User: What surface does this antibody Fv cover on its target, a Planctomycetota death-on-curing family toxin from a type II toxin-antitoxin system?

Target: MMRYLTYEELLALHLVLMRDKMQETYYGVLNEGLLQSALARPRQAAHDEAADGLKQAAYLFHGLLMNHGFAQGNKRTAYLALEWFLENNSLGTVAASDEDMIAMCFTAENEKWTVEQIEQWLRGQIRQIKR

Starting binder: VH: EVQLVESGGGLVQPGGSLRLSCAASGFFRSNREYHWVRQAPGKGLEWVASIRRRGGSTSYADSVKGRFTISADTSKNTAYLQMNSLRAEDTAVYYCARGFPIKLQYWGQGTLVTVSS VL: DIQMTQSPSSLSASVGDRVTITCRASQSVGLLLAWYQQKPGKAPKLLIYSASVLDSGVPSRFSGSRSGTDFTLTISSLQPEDFATYYCQQFYSTIETFGQGTKVEIK

Predicted structure:
């Protein structure tokens, strides 16, 4: 059973991220509808196209990155949400460094990557959990 | 399965030092927070320190700031709490906790630190 | 530091009772509050995070709610395994304080 990120959880992730960077904590929501839309895409893709877990992760990340539902921190929040989704669904770990992830976010946004381009990037970065 | 195992507790005189370890297994290595939470005998939970792997930021309770240092070794999936200038009031069971931000989902069973003459 | 004040500090209840525990923050903490259960000699166990979201495997008789800076943990029908001490914790500040705890005892 897939575990999906709720709106309340997304806001909590965003708040924790922003408190570390801004010294003051706040919710910087510009458009709740865009955030809810991004959160709905993974489950919808599973239903409509039988998307696997990694494709669902790509839908989540793409939506949060491109929709700009927050005033600030959209790239970092999208990355944190992606990691949340991967871990809570046992889908692996992104090998890229934090620096490489931010650079990828800029590239994906500037070049208007599709979900499929994000999915292909993600599949190249995923490493299985080793113990 | 996810496990946290604390070690390094024991009896120490006031002014002494101890280093606690928290070995994690069954976790992803990246982007995880470690927390130390202590509980004096018969008392409630007291947050002590956190380290947030992303960006390496640390935070400390006022009662331990300047004396305790939290660190993590991601290659060993292990966090540490270096405790210096120990005082009798630092006597407690020290728990290691880990989880995604906003919750402490995983806890070890704790290690006892006793500070007395 | 943000103070988290729990009430009551202890209570006695019978199996089947509705139990309500309150945690009040000294300033706004948004949704960044969690509830934990602890039994003697054991580590705490997460029950609720983000004020109202049940952790996986937590019985539905547990619920959490928020009204401003007041947070409530409710056990709708107390079971024998629910006799424990309960703590709230805020994550709004990087100084992530706990409440003092509420001990729920068998009447």

Expert: A mostly helical patch. The target's A12, L13, L15, V16, L80 and W84 form a hydrophobic area, bordered by acidic E8, E9, E83, E87 and D98 and basic R3 and R19. All structures and outcomes here are model predictions, untested by experiment.

Numbering is sequential along each chain, with no antibody scheme. Binder residues are marked heavy or light, and unmarked ones are the target's. The reference is the best design so far.

User: Heavy F28 lies against E87 and I129, and light S93 grazes R19. Is the predicted effect of heavy F28D/light S93W on affinity positive, negative or null?

Expert: Negative. Heavy D28 sits against T93, light W93 still only grazes R19, and light E96 loses its salt bridge to R19. Giving up a hydrophobic contact with I129 may contribute.

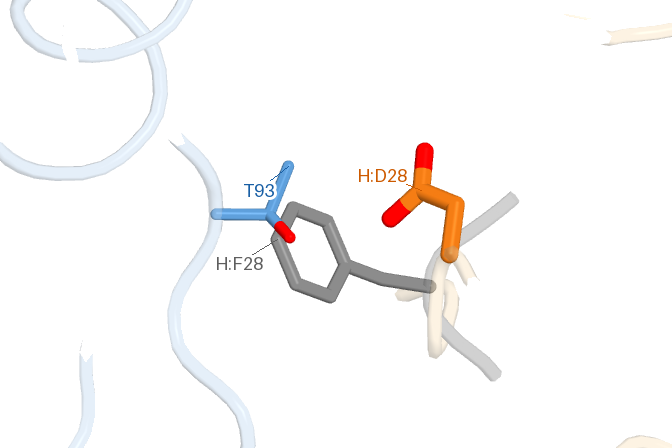
Heavy F28D near target T93, with the old side chain gray, the new one orange and target residues blue. These views use one predicted model apiece and draw its polar contacts as dashes; only those that persist from model to model count as bonds in the text.

User: Heavy N31 hydrogen-bonds to E83, heavy G55 has no lasting contact, and light T94 rests against R19. Would heavy N31R/heavy G55A/light T94L outcompete the reference?

Expert: Yes, it is predicted to, and it becomes the reference. Heavy R31 forms a salt bridge with D98, light L94 stays against R19, and heavy A55 remains free. Arginine plausibly suits that acidic edge, though no swap is isolated.

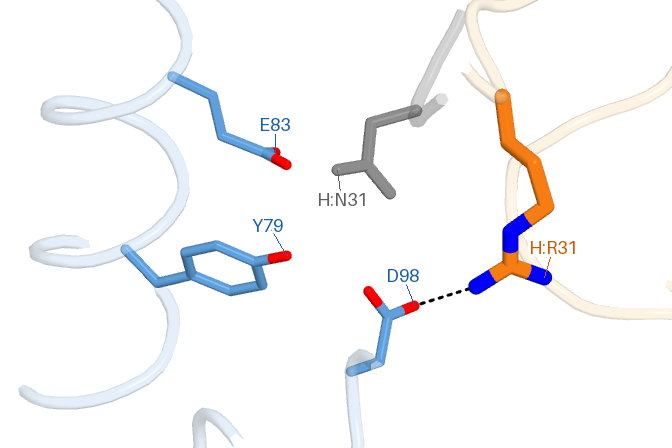
Heavy N31R with target Y79, E83 and D98.

User: Heavy R54 brushes D98, heavy F100 nestles among L13, L80, E83 and W84, and light L94 meets R19. With heavy R54I/heavy F100I/light L94D, would the complex be more or less stable?

Expert: Less stable, as modelled. Heavy I100 keeps only W84, and heavy I54 skims L17 and Y79. Light D94 pairs with R19 but sits near the similarly charged D20. Isoleucine probably fills the phenyl ring's space poorly.

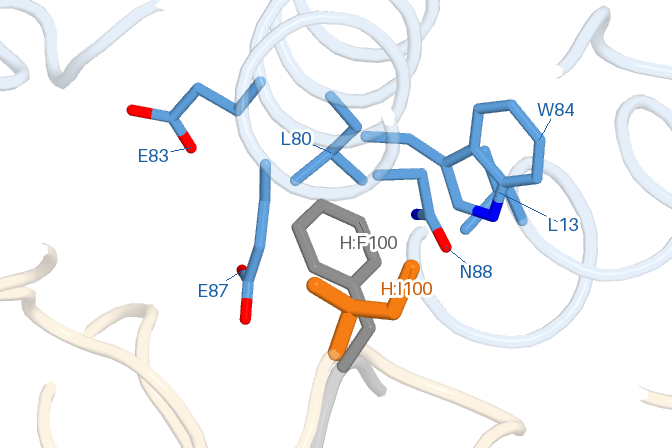
Heavy F100I with target L13, L80, E83 and W84.

User: Light Y49, a framework residue, hydrogen-bonds to R3 and E9, while light S93 grazes R19. What is the expected effect of light Y49F/light S93G on affinity?

Expert: Negative in the prediction. Light F49 still lies against E9, but without the hydroxyl both hydrogen bonds disappear. That likely costs more than the new bond from light G93's backbone to R19 returns.

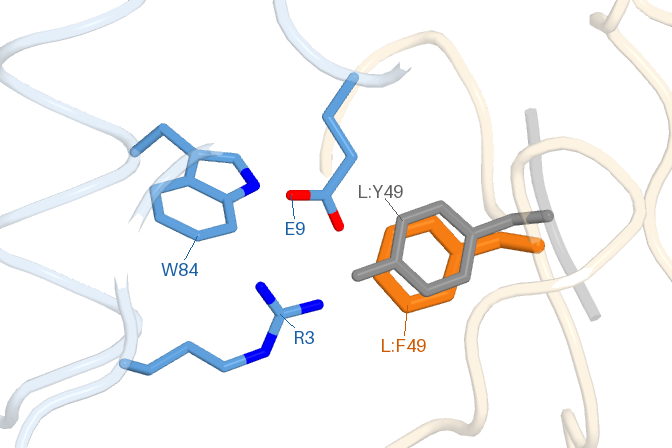
Light Y49F with target R3, E9 and W84.

User: Heavy R29 bonds backbone to backbone with I129, heavy K103 is near R3, and light G30 skims Y26 and Y27. Would heavy R29Y/heavy K103R/light G30E outcompete the reference?

Expert: Yes, plausibly it would in the model, so all three swaps carry forward. Heavy Y29 hydrogen-bonds to Y79 and E83 and lies against T93. Heavy R103, still near R3, bonds to N88, and light E30 rests on L15. These added contacts may share the credit.

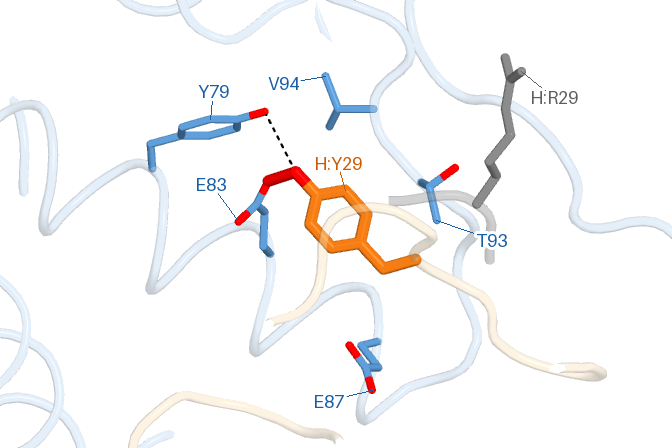
Heavy R29Y with target Y79, E83 and T93.

User: Heavy R32 forms salt bridges with E83 and E87, and light L31 touches L11 and A12. Would heavy R32D/light L31V make the complex more or less stable?

Expert: More stable, by prediction, and this is the new reference. Heavy D32 now sits near E87, seemingly an unfavorable pairing, while light V31 keeps the old contacts. Elsewhere, heavy R54 pairs with E83, light L32 reaches V16 and light S50 reaches E8. Resettling of the loops may help, but the swapped residues' own contacts don't explain the gain.

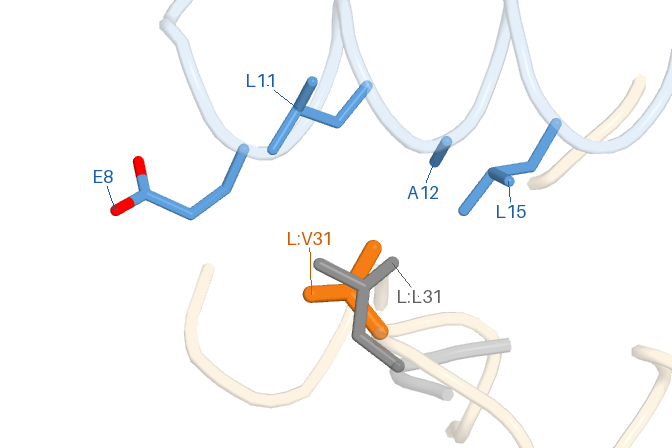
Light L31V with target E8, L11, A12 and L15.

User: Heavy R31 pairs with E83 and D98, heavy P101 skims L13 and V16, and light S93 grazes R19. How is heavy R31D/heavy P101F/light S93I predicted to affect affinity?

Expert: Negatively. Heavy D31 loses both salt bridges, as one might expect of an acid facing acids. Heavy F101 reaches L13 and L80, but heavy F100 loses L13, suggesting the rings compete for space. Light I93 adds no firm contact.

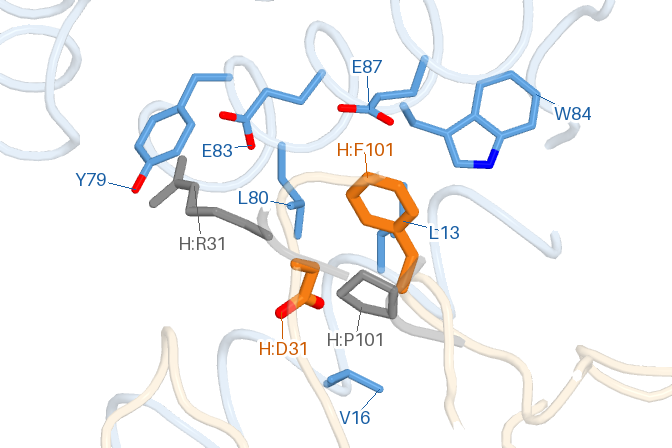
Heavy P101F and heavy R31D with target L13, L80 and E83.

User: Heavy S30 has no regular partner, and heavy P101 skims L13 and V16. Would heavy S30P/heavy P101V outcompete the reference?

Expert: Plausibly not; they look evenly matched in the prediction, so the reference stays. Heavy P30 brushes I129 and heavy V101 settles against V16. A small hydrophobic residue seems tolerated at heavy 101.

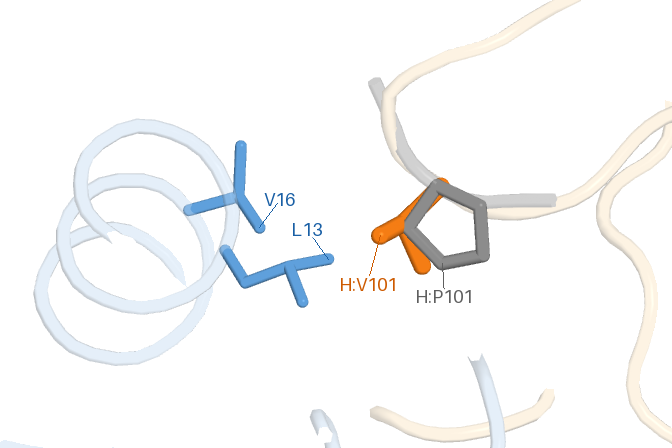
Heavy P101V with target L13 and V16.

User: Heavy R52 lies against R19 despite their shared charge, heavy F100 sits among L13, L80, E83 and W84, and light E30 touches L15. How stable would the complex be with heavy R52Y/heavy F100L/light E30K?

Expert: Far less stable, as computed. Heavy Y52 hydrogen-bonds to R19, but heavy L100 retains only W84 and light K30 loses hold of the target. Heavy I102 also loses V16. Thinner hydrophobic packing is a likely cause.

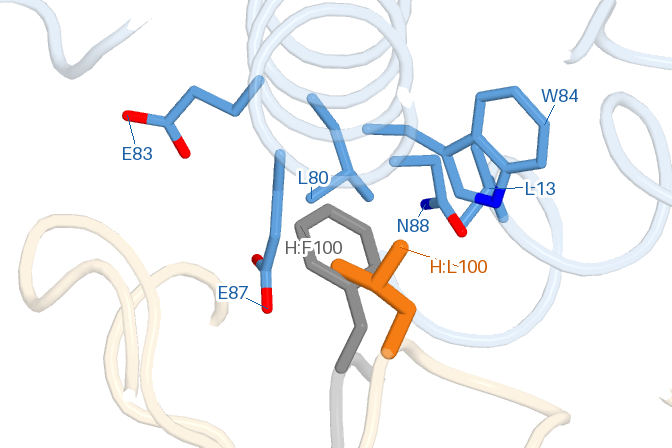
Heavy F100L with target L13, L80, E83 and W84.

User: Heavy R54 touches L80 and pairs with E83, light Y49 bonds to R3 and E9, and light S50 meets E8. Is the predicted effect of heavy R54I/light Y49W/light S50N positive, negative or null?

Expert: Negative. Heavy I54 lies against V16 and L80, light W49 shifts to E8, and light N50 only brushes E8. The tyrosine's hydrogen bonds are gone, as is heavy R103's bond to N88, and the new packing apparently cannot compensate.

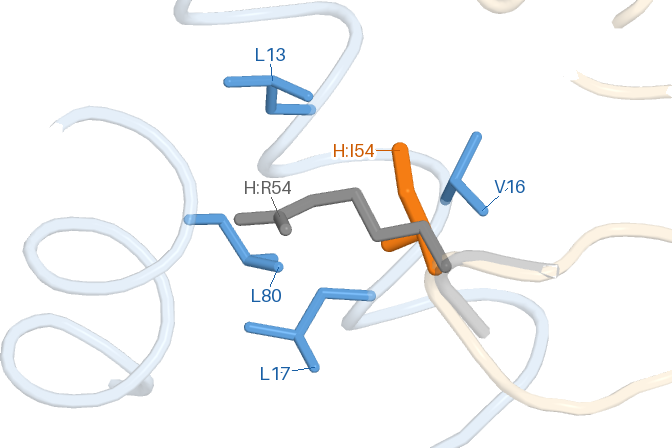
Heavy R54I with target L13, V16, L17 and L80.

User: Take the same starting contacts: heavy F100 in its hydrophobic niche, light E30 on L15, and light Y49 bonded to R3 and E9. Would heavy F100L/light E30Y/light Y49R outcompete the reference?

Expert: No, it is predicted to lose by a wide margin. Heavy L100 merely brushes E87 and N88, while light Y30 keeps L15. Light R49 pairs with E9 but puts positive charge beside R3. Vacating the niche probably matters, though its share is uncertain.

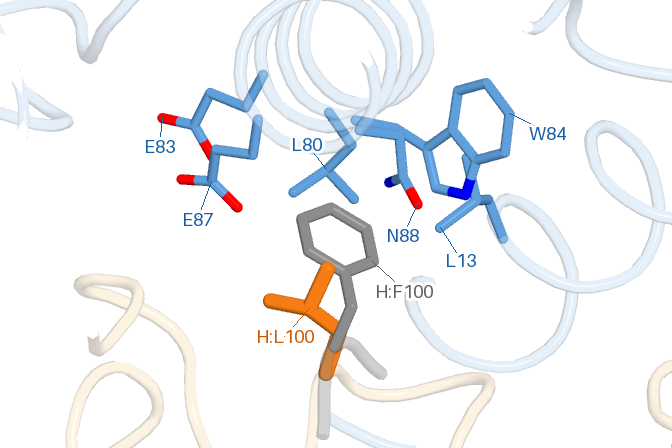
Heavy F100L with target L13, L80, W84, E87 and N88.

User: Heavy R54 contacts L80 and E83, and light S93 grazes R19. With heavy R54G/light S93T, would the complex be more or less stable?

Expert: About equally stable in the model, leaving the reference unchanged. Heavy G54 makes no lasting contact, and light T93 behaves like the serine. The arginine's salt bridge looks dispensable, so its loss is a weak explanation for the heavy R54I variants.

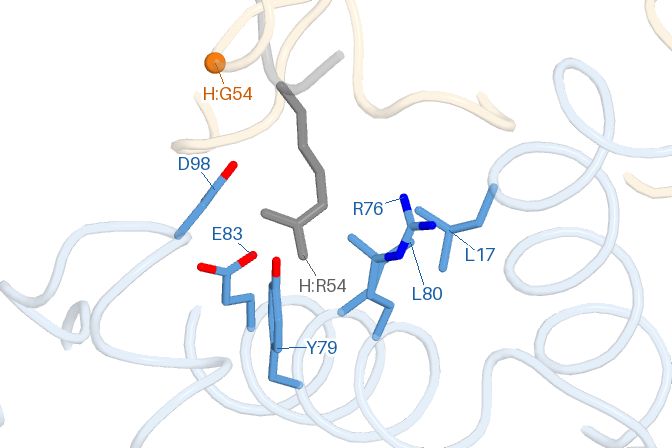
Heavy R54G with target L80, E83 and D98.

User: Heavy A55 brushes D20, and heavy R103 bonds to N88 near R3. What is the predicted effect of heavy A55Y/heavy R103K on affinity?

Expert: Essentially null, so neither swap is kept. Heavy Y55 spreads over L17, D20 and K21, and heavy K103 preserves the N88 bond. Either basic residue seems to serve, and extra contact at the rim need not pay.

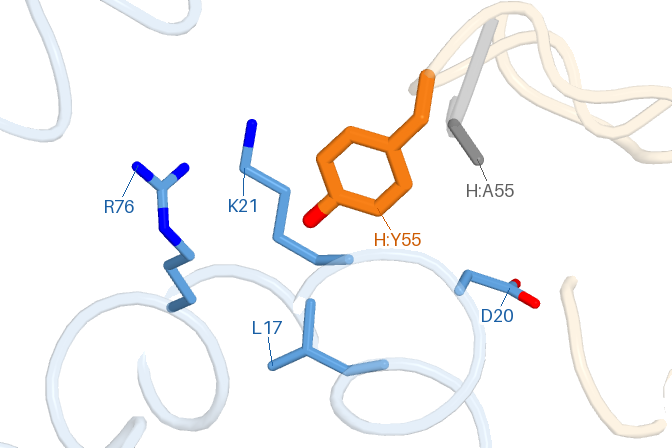
Heavy A55Y with target L17, D20 and K21.

User: Heavy R52 and light L94 both lie against R19, which light Y92 grazes. Would heavy R52E/light Y92N/light L94Y outcompete the reference?

Expert: No, the prediction has it losing. Light N92 hydrogen-bonds to R19, but heavy E52 moves to K21 and light Y94 to D20 and Q23. Packing around R19 may count for more than removing a nearby positive charge.

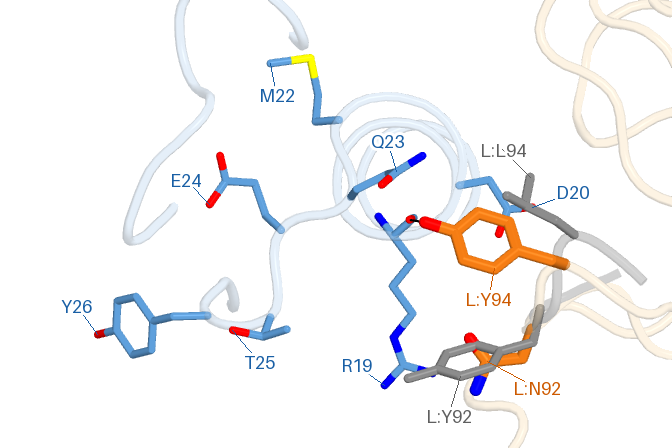
Light L94Y and light Y92N with target R19, D20 and Q23.

User: Heavy F28 touches I129, heavy R52 touches R19, and light E30 touches L15. Would heavy F28I/heavy R52G/light E30Y leave the complex more or less stable?

Expert: Much less stable, by prediction. Heavy I28 keeps I129, and light Y30 lies against L15 and Y27. Heavy G52 loses contact, and heavy R54 loses its E83 salt bridge. Removing the side chain at heavy 52 may hurt, but light E30Y is also a suspect, having appeared in another large drop.

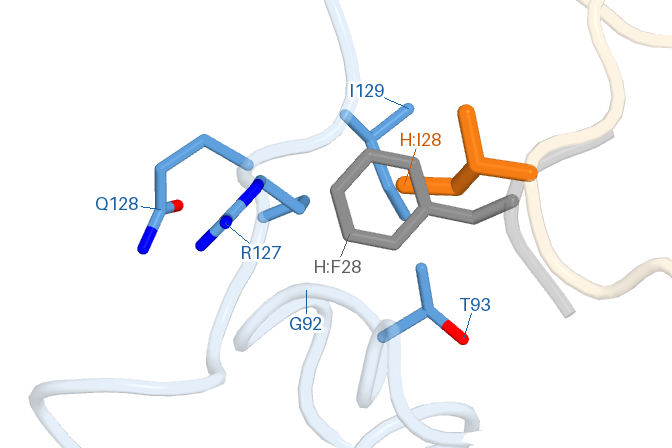
Heavy F28I with target T93, Q128 and I129.

User: Heavy F28 rests on I129, heavy S30 is free, and light Y92 grazes R19. Is the predicted effect of heavy F28I/heavy S30D/light Y92L positive, negative or null?

Expert: About null, and the reference stands. Heavy I28 holds I129, heavy D30 stays free, and light L92 skims L15 and R19. Isoleucine seems acceptable at heavy 28, which points to the other swaps in the previous variant.

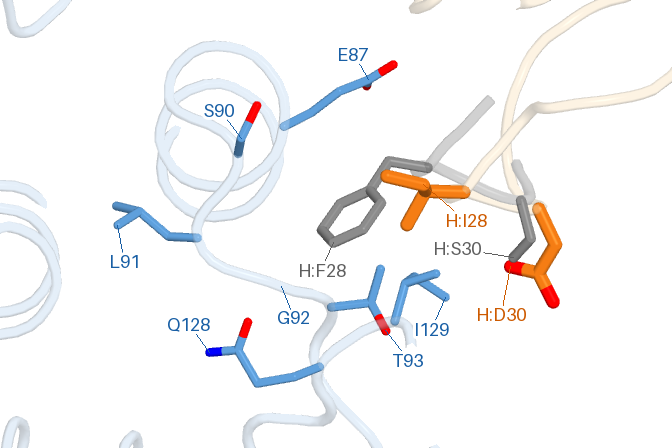
Heavy F28I and heavy S30D with target E87, T93 and I129.

User: Which design comes out best overall?

Expert: The one carrying heavy R29Y/N31R/R32D/G55A/K103R and light G30E/L31V/T94L. It is predicted to bind far better than the start, with a confidently modelled interface.

Final design: VH: EVQLVESGGGLVQPGGSLRLSCAASGFFYSRDEYHWVRQAPGKGLEWVASIRRRAGSTSYADSVKGRFTISADTSKNTAYLQMNSLRAEDTAVYYCARGFPIRLQYWGQGTLVTVSS VL: DIQMTQSPSSLSASVGDRVTITCRASQSVEVLLAWYQQKPGKAPKLLIYSASVLDSGVPSRFSGSRSGTDFTLTISSLQPEDFATYYCQQFYSLIETFGQGTKVEIK

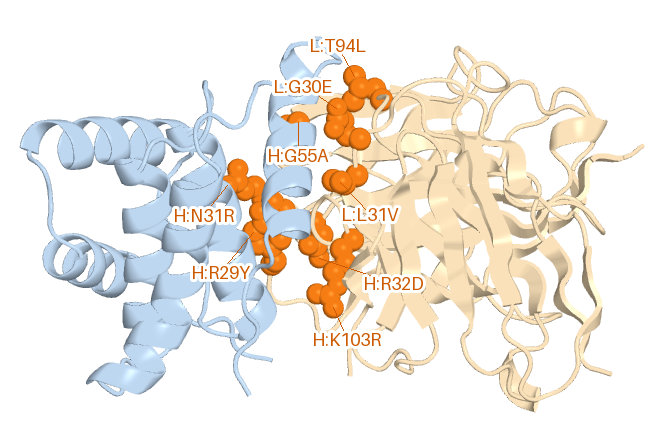
The final complex, with the target pale blue, the binder pale orange and side chains that differ from the start as orange spheres.

User: What does this target want from a binder?

Expert: The predictions favor a hydrophobic center: phenylalanine at heavy 100 against L13, L80 and W84, with heavy I102, light V31 and light L32 covering the helix from L11 to V16. At the acidic edge, they favor heavy Y29 bonding to E83 and heavy R31 pairing with E83 and D98. They also favor light Y49's hydroxyl for R3 and E9, a hydrophobic residue at heavy 28 for I129, and arginine or lysine at heavy 103 for N88.

Heavy R52 and light L94 against R19, and light E30 against L15, look worth keeping, although every swap there comes with others. Heavy 30 and 55 appear more permissive, and heavy 54 tolerates glycine.

The predictions argue against aliphatic replacements for heavy F100, acids at heavy 28 or 31, and substitutes for light Y49. Charge alone is an unreliable guide, since the best design holds heavy D32 near E87 and heavy R52 beside R19.